The binder covers a mostly helical surface on a diguanylate cyclase from an unclassified Sphingomonas, where small and aliphatic side chains lie among arginines and glutamates. The target sequence may represent only one domain of the enzyme.

Target sequence: MTIRQPRWAFHAVPSASASGLWECDLATEQLIWSDGVYDLFGLPRGVAIDRAATLAQYVPESRIAMECHRVAAIRDKTGFTVDAQIRVDGAVRWIRIAAHVECIDGAAVRLRGAKYDVTLERSLIAA

Starting binder, a 113-residue nanobody: QVQLQESGGGLVQPGGSLRLSCAASGTTSSLYLMGWYRQAPGKERELVASIDKYDFETYAESVEGRFTISRDNVKNTLYLQMNSLKPEDTAMYYCRDYRTDSWGQGTQVTVSS

The two are predicted to dock like this:
Amino acid sequence: MTIRQPRWAFHAVPSASASGLWECDLATEQLIWSDGVYDLFGLPRGVAIDRAATLAQYVPESRIAMECHRVAAIRDKTGFTVDAQIRVDGAVRWIRIAAHVECIDGAAVRLRGAKYDVTLERSLIAA
Amino acid sequence: QVQLQESGGGLVQPGGSLRLSCAASGTTSSLYLMGWYRQAPGKERELVASIDKYDFETYAESVEGRFTISRDNVKNTLYLQMNSLKPEDTAMYYCRDYRTDSWGQGTQVTVSS
Repeated sequence: MTIRQPRWAFHAVPSASASGLWECDLATEQLIWSDGVYDLFGLPRGVAIDRAATLAQYVPESRIAMECHRVAAIRDKTGFTVDAQIRVDGAVRWIRIAAHVECIDGAAVRLRGAKYDVTLERSLIAA
Repeated sequence: QVQLQESGGGLVQPGGSLRLSCAASGTTSSLYLMGWYRQAPGKERELVASIDKYDFETYAESVEGRFTISRDNVKNTLYLQMNSLKPEDTAMYYCRDYRTDSWGQGTQVTVSS
């Protein structure tokens, strides 16, 4: 399988501070975002968020890549970090999504993590 | 344990159509994130189409407009409708269940005059 993401998408730690924190309940796929994640996606803070709607903001290749990492992390009860492109107000923004899987009694129940704006970092590396 | 079985491949002339099926069996309850891949001799296996639980479909540029992915969650079956087939579509086609990291054994599609 050929992944369409650029080779320079891999970063261990972004140079910018985290935009915010997020959680996802695995049974319902309900999201909880801090204010910074709303800002990152260009959404009014505190509005109801629906995972299907936020996935629609991802560039298609990034959506499938992120979903693949997420599904594997849940299956293996590990974590993931992936860089992805989203569209905000007609412009593309690079974000880094980091998460780990929270387990109760050996069952995966929640994803918890952080999201970062890595657009500047990616532009400086990609030159 | 999840088992995936592809079917529907065959020999077809350019411009023809085939419909591939991928039956899922075992402990799966529904198809969450599924994909069709293909591998031509001497090439890497490539993603052809995917579908997620929200019915968002993705397609490789080379097949967009010609192929349609779909699923039937009652029958636990994934489909690939392939229209306007070209010789470059010749490959072994595999389905994948991303949730369990399972692959089928593949079904051969051959497009030849």

All structures and outcomes here are computed rather than measured, and each effect comes from comparing predicted interfaces. Numbering runs sequentially along each chain and follows no antibody scheme. Each mutant is made from, and compared with, the best design so far, called the parent. The first parent is the starting nanobody, which cannot be placed reliably on the target.

## Mutant 1: F56I, R99K

Against the target, the F56I and R99K variant is predicted to perform worse than the parent. It removes an aromatic ring from CDR2 and keeps a positive charge in CDR3. Neither design has a dependable placement, so contacts cannot explain the loss.

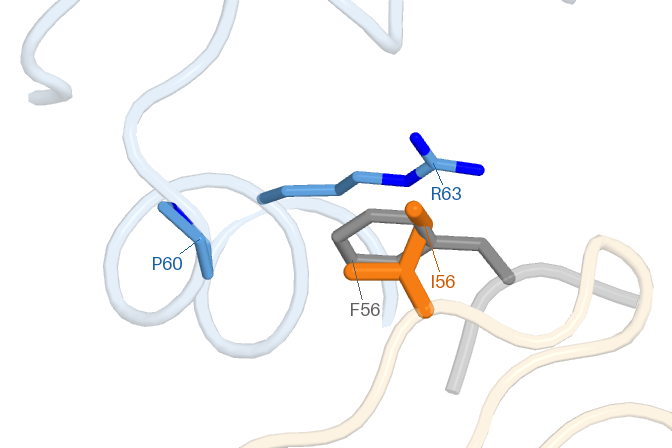
F56I near target P60 and R63, with the old side chain gray, the new one orange and target residues blue. Each close-up shows one of several predicted models, with close polar atoms joined by dashes; only those that persist from model to model count as bonds in the text.

## Mutant 2: D52Q, R99T, T100I

The form with D52Q, R99T and T100I performs worse than the parent in the prediction. CDR2 loses an acid, while CDR3 loses a base and gains a hydrophobic group. Placement remains uncertain, leaving the cause open.

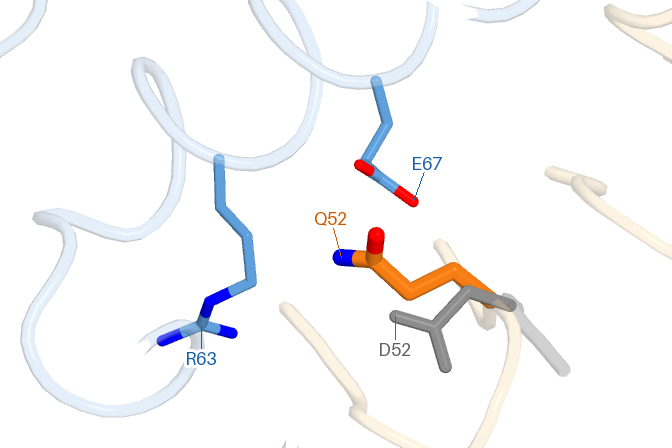
D52Q beside target R63 and E67.

## Mutant 3: D52Y, R96Y

As modelled, D52Y with R96Y is a loss for binding. Tyrosines replace charged residues in CDR2 and CDR3, again with no trustworthy contacts to interpret. The starting nanobody remains the parent.

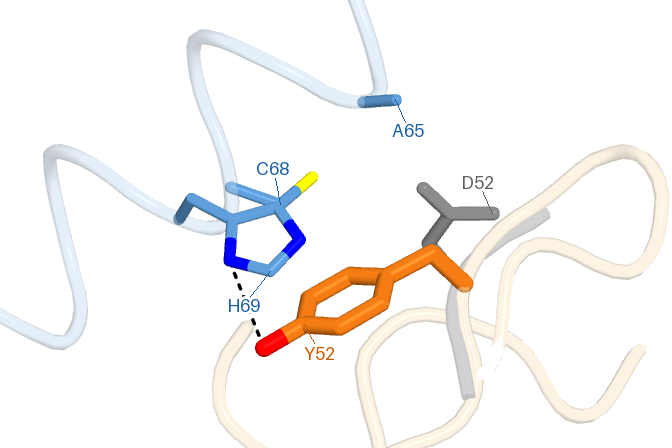
D52Y near target A65, C68 and H69, with the old binder laid onto the new pose.

## Mutant 4: S29F, S30R, R99E

The predicted consequence of S29F, S30R and R99E is roughly unchanged binding, so the parent stays. This mutant can be placed, however, with binder E99 grazing target V71 and R75. The new CDR1 residues, F29 and R30, find no consistent partner.

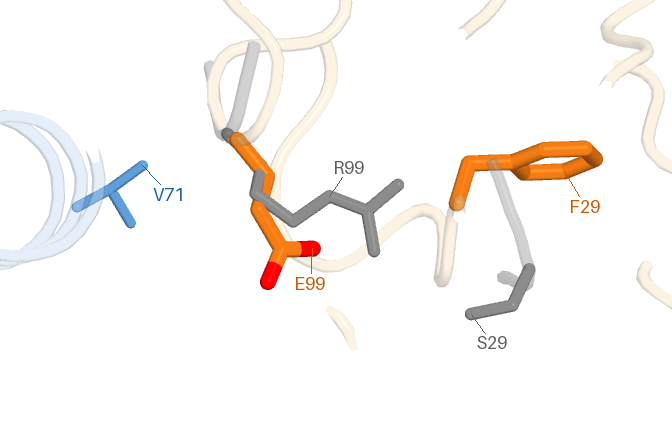
R99E and S29F, shown with target V71.

## Mutant 5: R99E

With R99E alone, the binder is expected to outbind the parent, and the mutation is carried forward. The previously unsettled binder now sits with E99 at the edge of target V71 and R75. An acid probably suits the neighbourhood of R75 better than another arginine does, although no salt bridge appears. By comparison, the CDR1 pair in mutant 4 seems to cancel this gain.

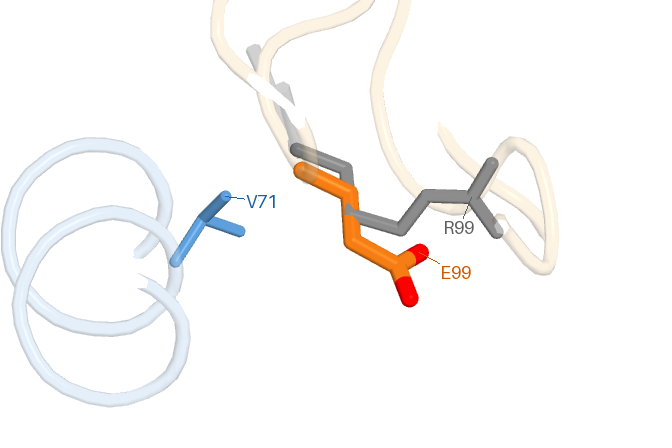
R99E beside target V71.

## Mutant 6: L31F, Y98F

Predicted binding with L31F and Y98F improves, and both are kept. Binder position 31 makes no lasting contact before or after. In CDR3, F98 rests on target C68 and forms a backbone hydrogen bond with target R75, just as the tyrosine does, so the hydroxyl looks dispensable. Binder Y32 gains a hydrogen bond to target R70, which may contribute, but neither mutation can be credited alone.

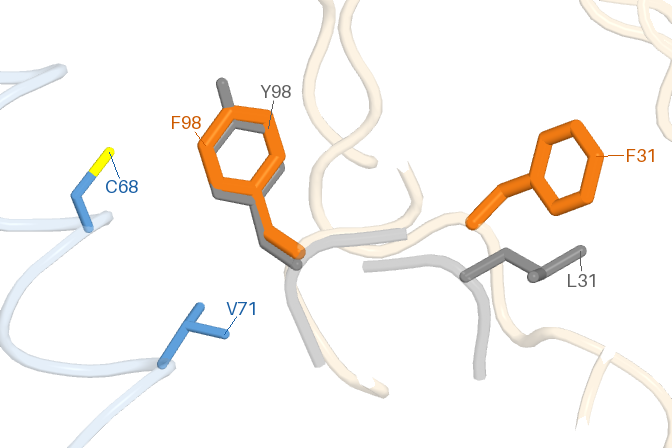
Y98F and L31F, shown with target C68 and V71.

## Mutant 7: D101Q

The D101Q variant is predicted to perform far worse than the parent. D101 in CDR3 lies against target R75, and with glutamine there the binder loses its defined placement. A short, negatively charged side chain plausibly suits that arginine better than a longer, neutral amide.

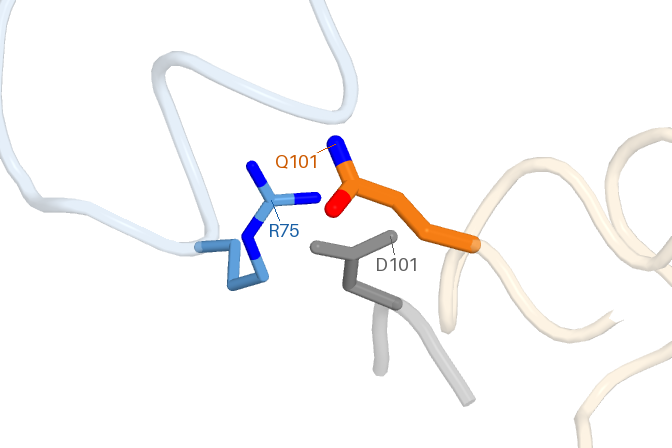
D101Q beside target R75.

## Mutant 8: Y54L, T100S, D101V

The form carrying Y54L, T100S and D101V performs far worse than the parent in the model. In the parent, Y54 hydrogen-bonds to target E29 and covers target A52 and L55, while T100 skims target R75 and D101 leans on it. Leucine cannot make that hydrogen bond, and valine removes the acid. Either could help explain why the mutant has no settled position.

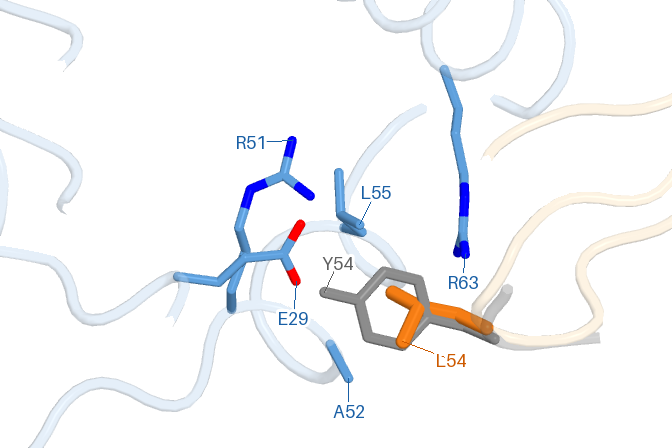
Y54L laid onto the earlier pose, near target E29, A52 and L55.

## Mutant 9: S50I, D52T, E99Q

On the computed evidence, combining S50I, D52T and E99Q is a gain for binding, and this becomes the parent. Binder I50 sits against target I64, which serine hardly reaches. T52 only brushes I64, giving up the aspartate's salt bridge to target R63 but also its closeness to the like-charged target E67. Q99 keeps the glutamate's light contacts.

Elsewhere, binder F56 shifts from target P60 to target L55 and A56, and binder L33 leaves I64. Added hydrophobic contact and reduced repulsion are both plausible causes.

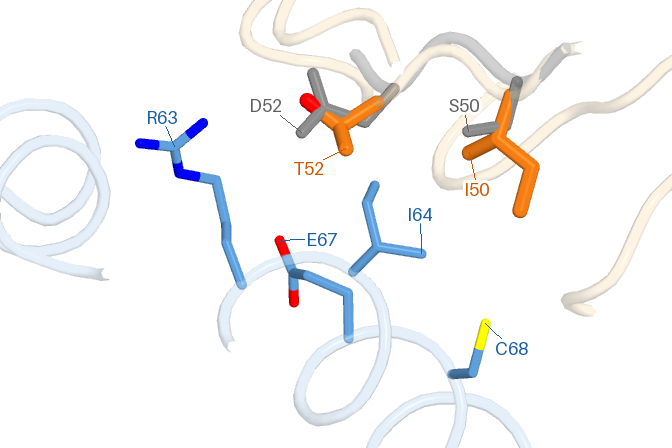
D52T and S50I among target R63, I64, E67 and C68.

## Mutant 10: Y32R, L33W, T52M

The predicted consequence of Y32R, L33W and T52M is greatly weakened binding. In the parent, Y32 hydrogen-bonds to target R51, E67 and R70, L33 nestles against target E67, C68 and V71, and T52 grazes target I64. The mutant has no reliable placement. R32 may be repelled by the target arginines, or the larger W33 and M52 may not fit.

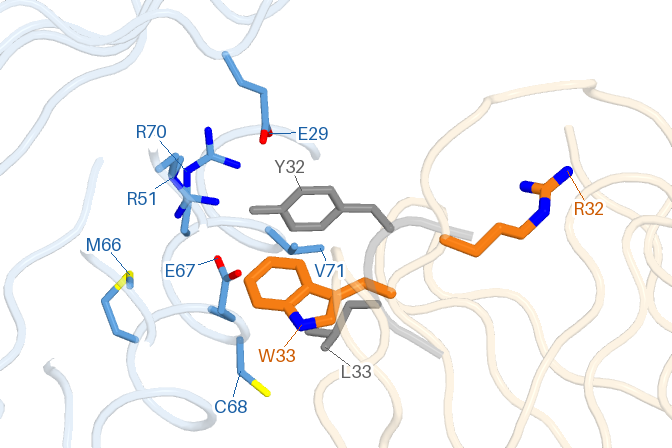
L33W and Y32R laid onto the earlier pose, near target R51, E67, C68, R70 and V71.

## Mutant 11: Y32R, K53Y

With Y32R and K53Y included, the binder is expected to fall far short of the parent. The mutations remove the hydrogen-bonding tyrosine and the lysine that forms a salt bridge with target E29, and the placement becomes uncertain. Y32R is shared with mutant 10, which casts suspicion on it without isolating it.

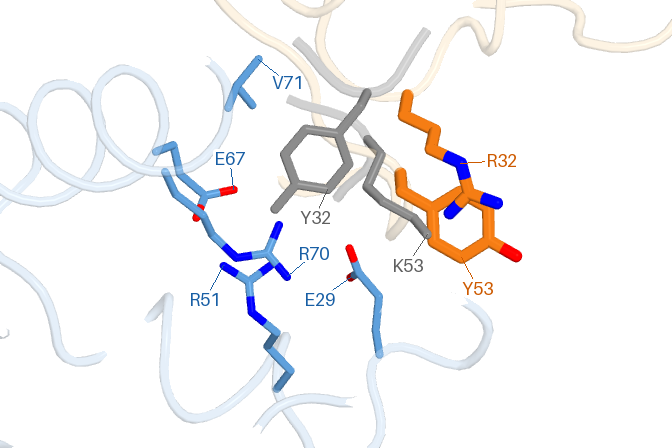
Y32R and K53Y near target E29, R51, E67 and R70.

## Mutant 12: Q99R

Predicted binding with Q99R worsens. Both side chains make only glancing contact with target V71 and R75, so packing does not explain the difference. Together with mutant 5, this suggests that a positive charge at binder position 99 is unfavorable near R75.

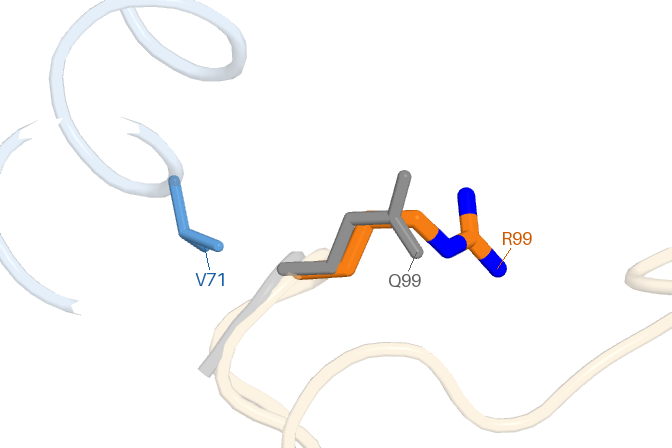
Q99R beside target V71.

## Mutant 13: I50S, T52D, T58Y

Against the target, the I50S, T52D and T58Y variant is predicted to perform better than the parent, and replaces it. In CDR2, Y58 keeps the threonine's contact with target I64 and extends to target E61. The other mutations restore starting residues: S50 largely lets go of I64, and D52 lies against target E67 despite their like charges.

Binder L33 regains I64, F56 reaches target A52, and Y32 trades target E67 for E29. Since this design also surpasses mutant 6 and differs from it only by T58Y and E99Q, the broader reach of Y58 is a likely contributor, though it is not tested alone.

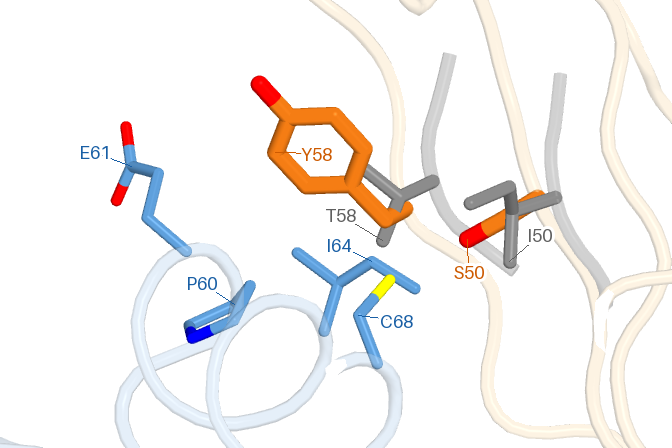
T58Y and I50S near target P60, E61, I64 and C68.

## Mutant 14: K53S, Y58V, Q99F

The form with K53S, Y58V and Q99F performs far worse than the parent in the prediction. Binder K53 and Q99 make only marginal contacts in the parent, whereas Y58 spans target E61 and I64. Valine may be too short to do the same, but the mutant cannot be placed with confidence, and any of the three could be responsible.

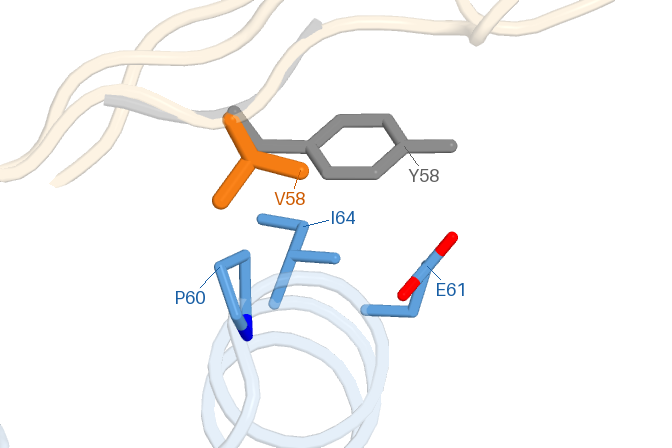
Y58V laid onto the earlier pose, beside target P60, E61 and I64.

## Mutant 15: T100W, D101S

As modelled, T100W with D101S is a loss for binding. Despite its bulk, W100 only skims target R75, as threonine does, and S101 has less contact with that arginine than aspartate has. This fits a preference for D101, although the loss is milder than with D101Q, so charge may not be the whole explanation.

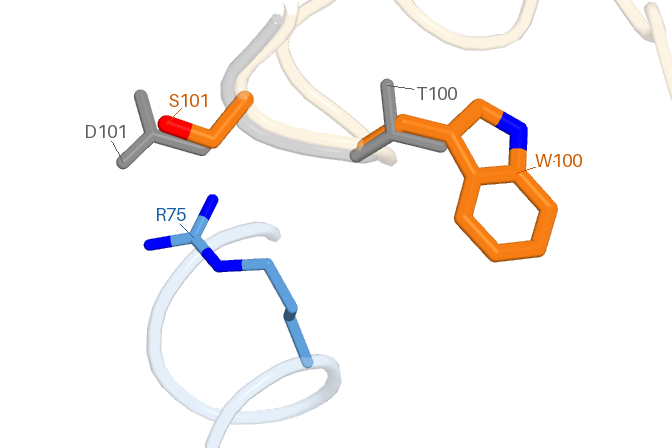
D101S and T100W beside target R75.

## Mutant 16: L33S, K53R

The computed consequence of L33S and K53R is much weaker binding. In the parent, L33 sits among target I64, E67, C68 and V71, while K53 just reaches target E29. K53R conserves charge, so putting a small polar serine on that largely hydrophobic patch is the likelier reason the binder no longer settles.

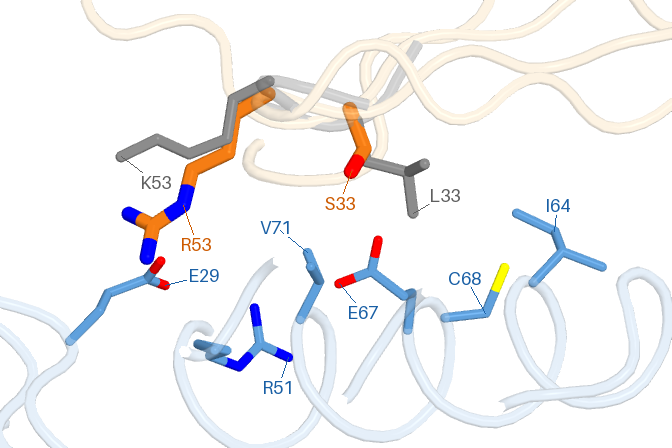
L33S and K53R laid onto the earlier pose, near target E29, I64, E67, C68 and V71.

## Mutant 17: Y32I, F56W, F98S

With Y32I, F56W and F98S, the binder is expected to underperform the parent by a wide margin. Isoleucine cannot keep the tyrosine's hydrogen bonds to target E29 and R70. Tryptophan enlarges a ring already lying on target A52, L55, A56 and R63, and serine takes away the ring covering target C68. No dependable placement remains, and the effects cannot be separated.

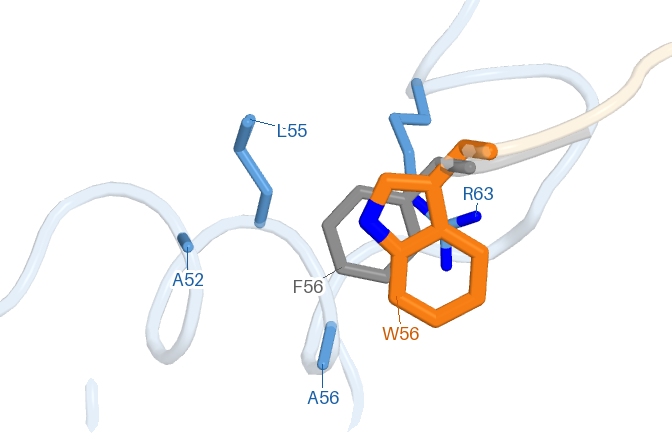
F56W among target A52, L55, A56 and R63.

## Mutant 18: F98V

Predicted binding with F98V worsens sharply. Valine keeps the contact with target C68 and the backbone hydrogen bond to target R75, and even adds target V71. Binder Y32, D52 and F56 each gain and lose contacts, with D52 recovering its salt bridge to target R63. These exchanges do not explain so large a loss, though the ring may help hold the binder's orientation.

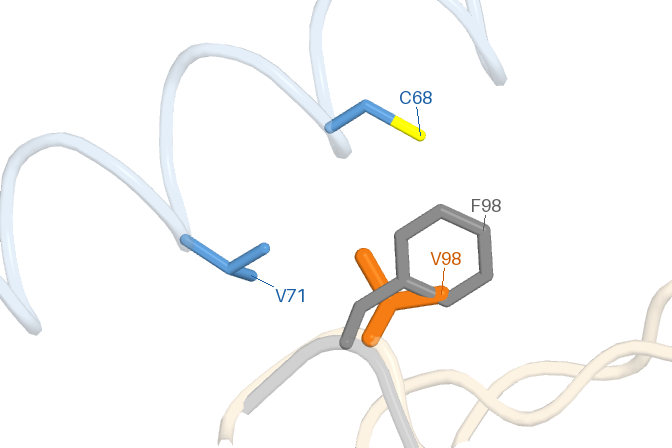
F98V beside target C68 and V71.

## What the predictions favor

The best design overall is mutant 13, which differs from the start by L31F, T58Y, Y98F and R99Q. It is predicted to bind far better than the starting nanobody, with moderate confidence in the modelled interface.

Final sequence: QVQLQESGGGLVQPGGSLRLSCAASGTTSSFYLMGWYRQAPGKERELVASIDKYDFEYYAESVEGRFTISRDNVKNTLYLQMNSLKPEDTAMYYCRDFQTDSWGQGTQVTVSS

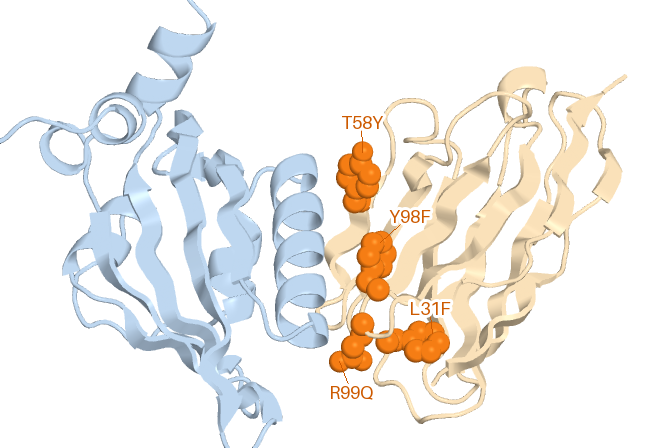
The whole final complex, with the target pale blue, the binder pale orange and side chains that differ from the start as orange spheres.

The predictions favor a binder that covers the target helices with aromatic and aliphatic side chains. Binder L33 and F98 occupy the patch around target C68, F56 lies over target A52, L55 and A56, and Y58 spans target E61 and I64. Tyrosines at binder positions 32 and 54 combine packing with hydrogen bonds, both to target E29 and Y32 also to target R70. Of these preferences, only phenylalanine over valine at 98 rests on a single mutation; the others are inferred from contacts and combined changes.

Near target R75, the predictions favor aspartate at binder position 101 and glutamine or glutamate at 99. Positions 50 and 52 appear more flexible, since both the S50/D52 and I50/T52 pairs occur in improved designs. The changes to avoid are arginine at 99, replacing D101, shrinking F98 and, less certainly, removing the interface tyrosines or making position 33 polar or much bulkier.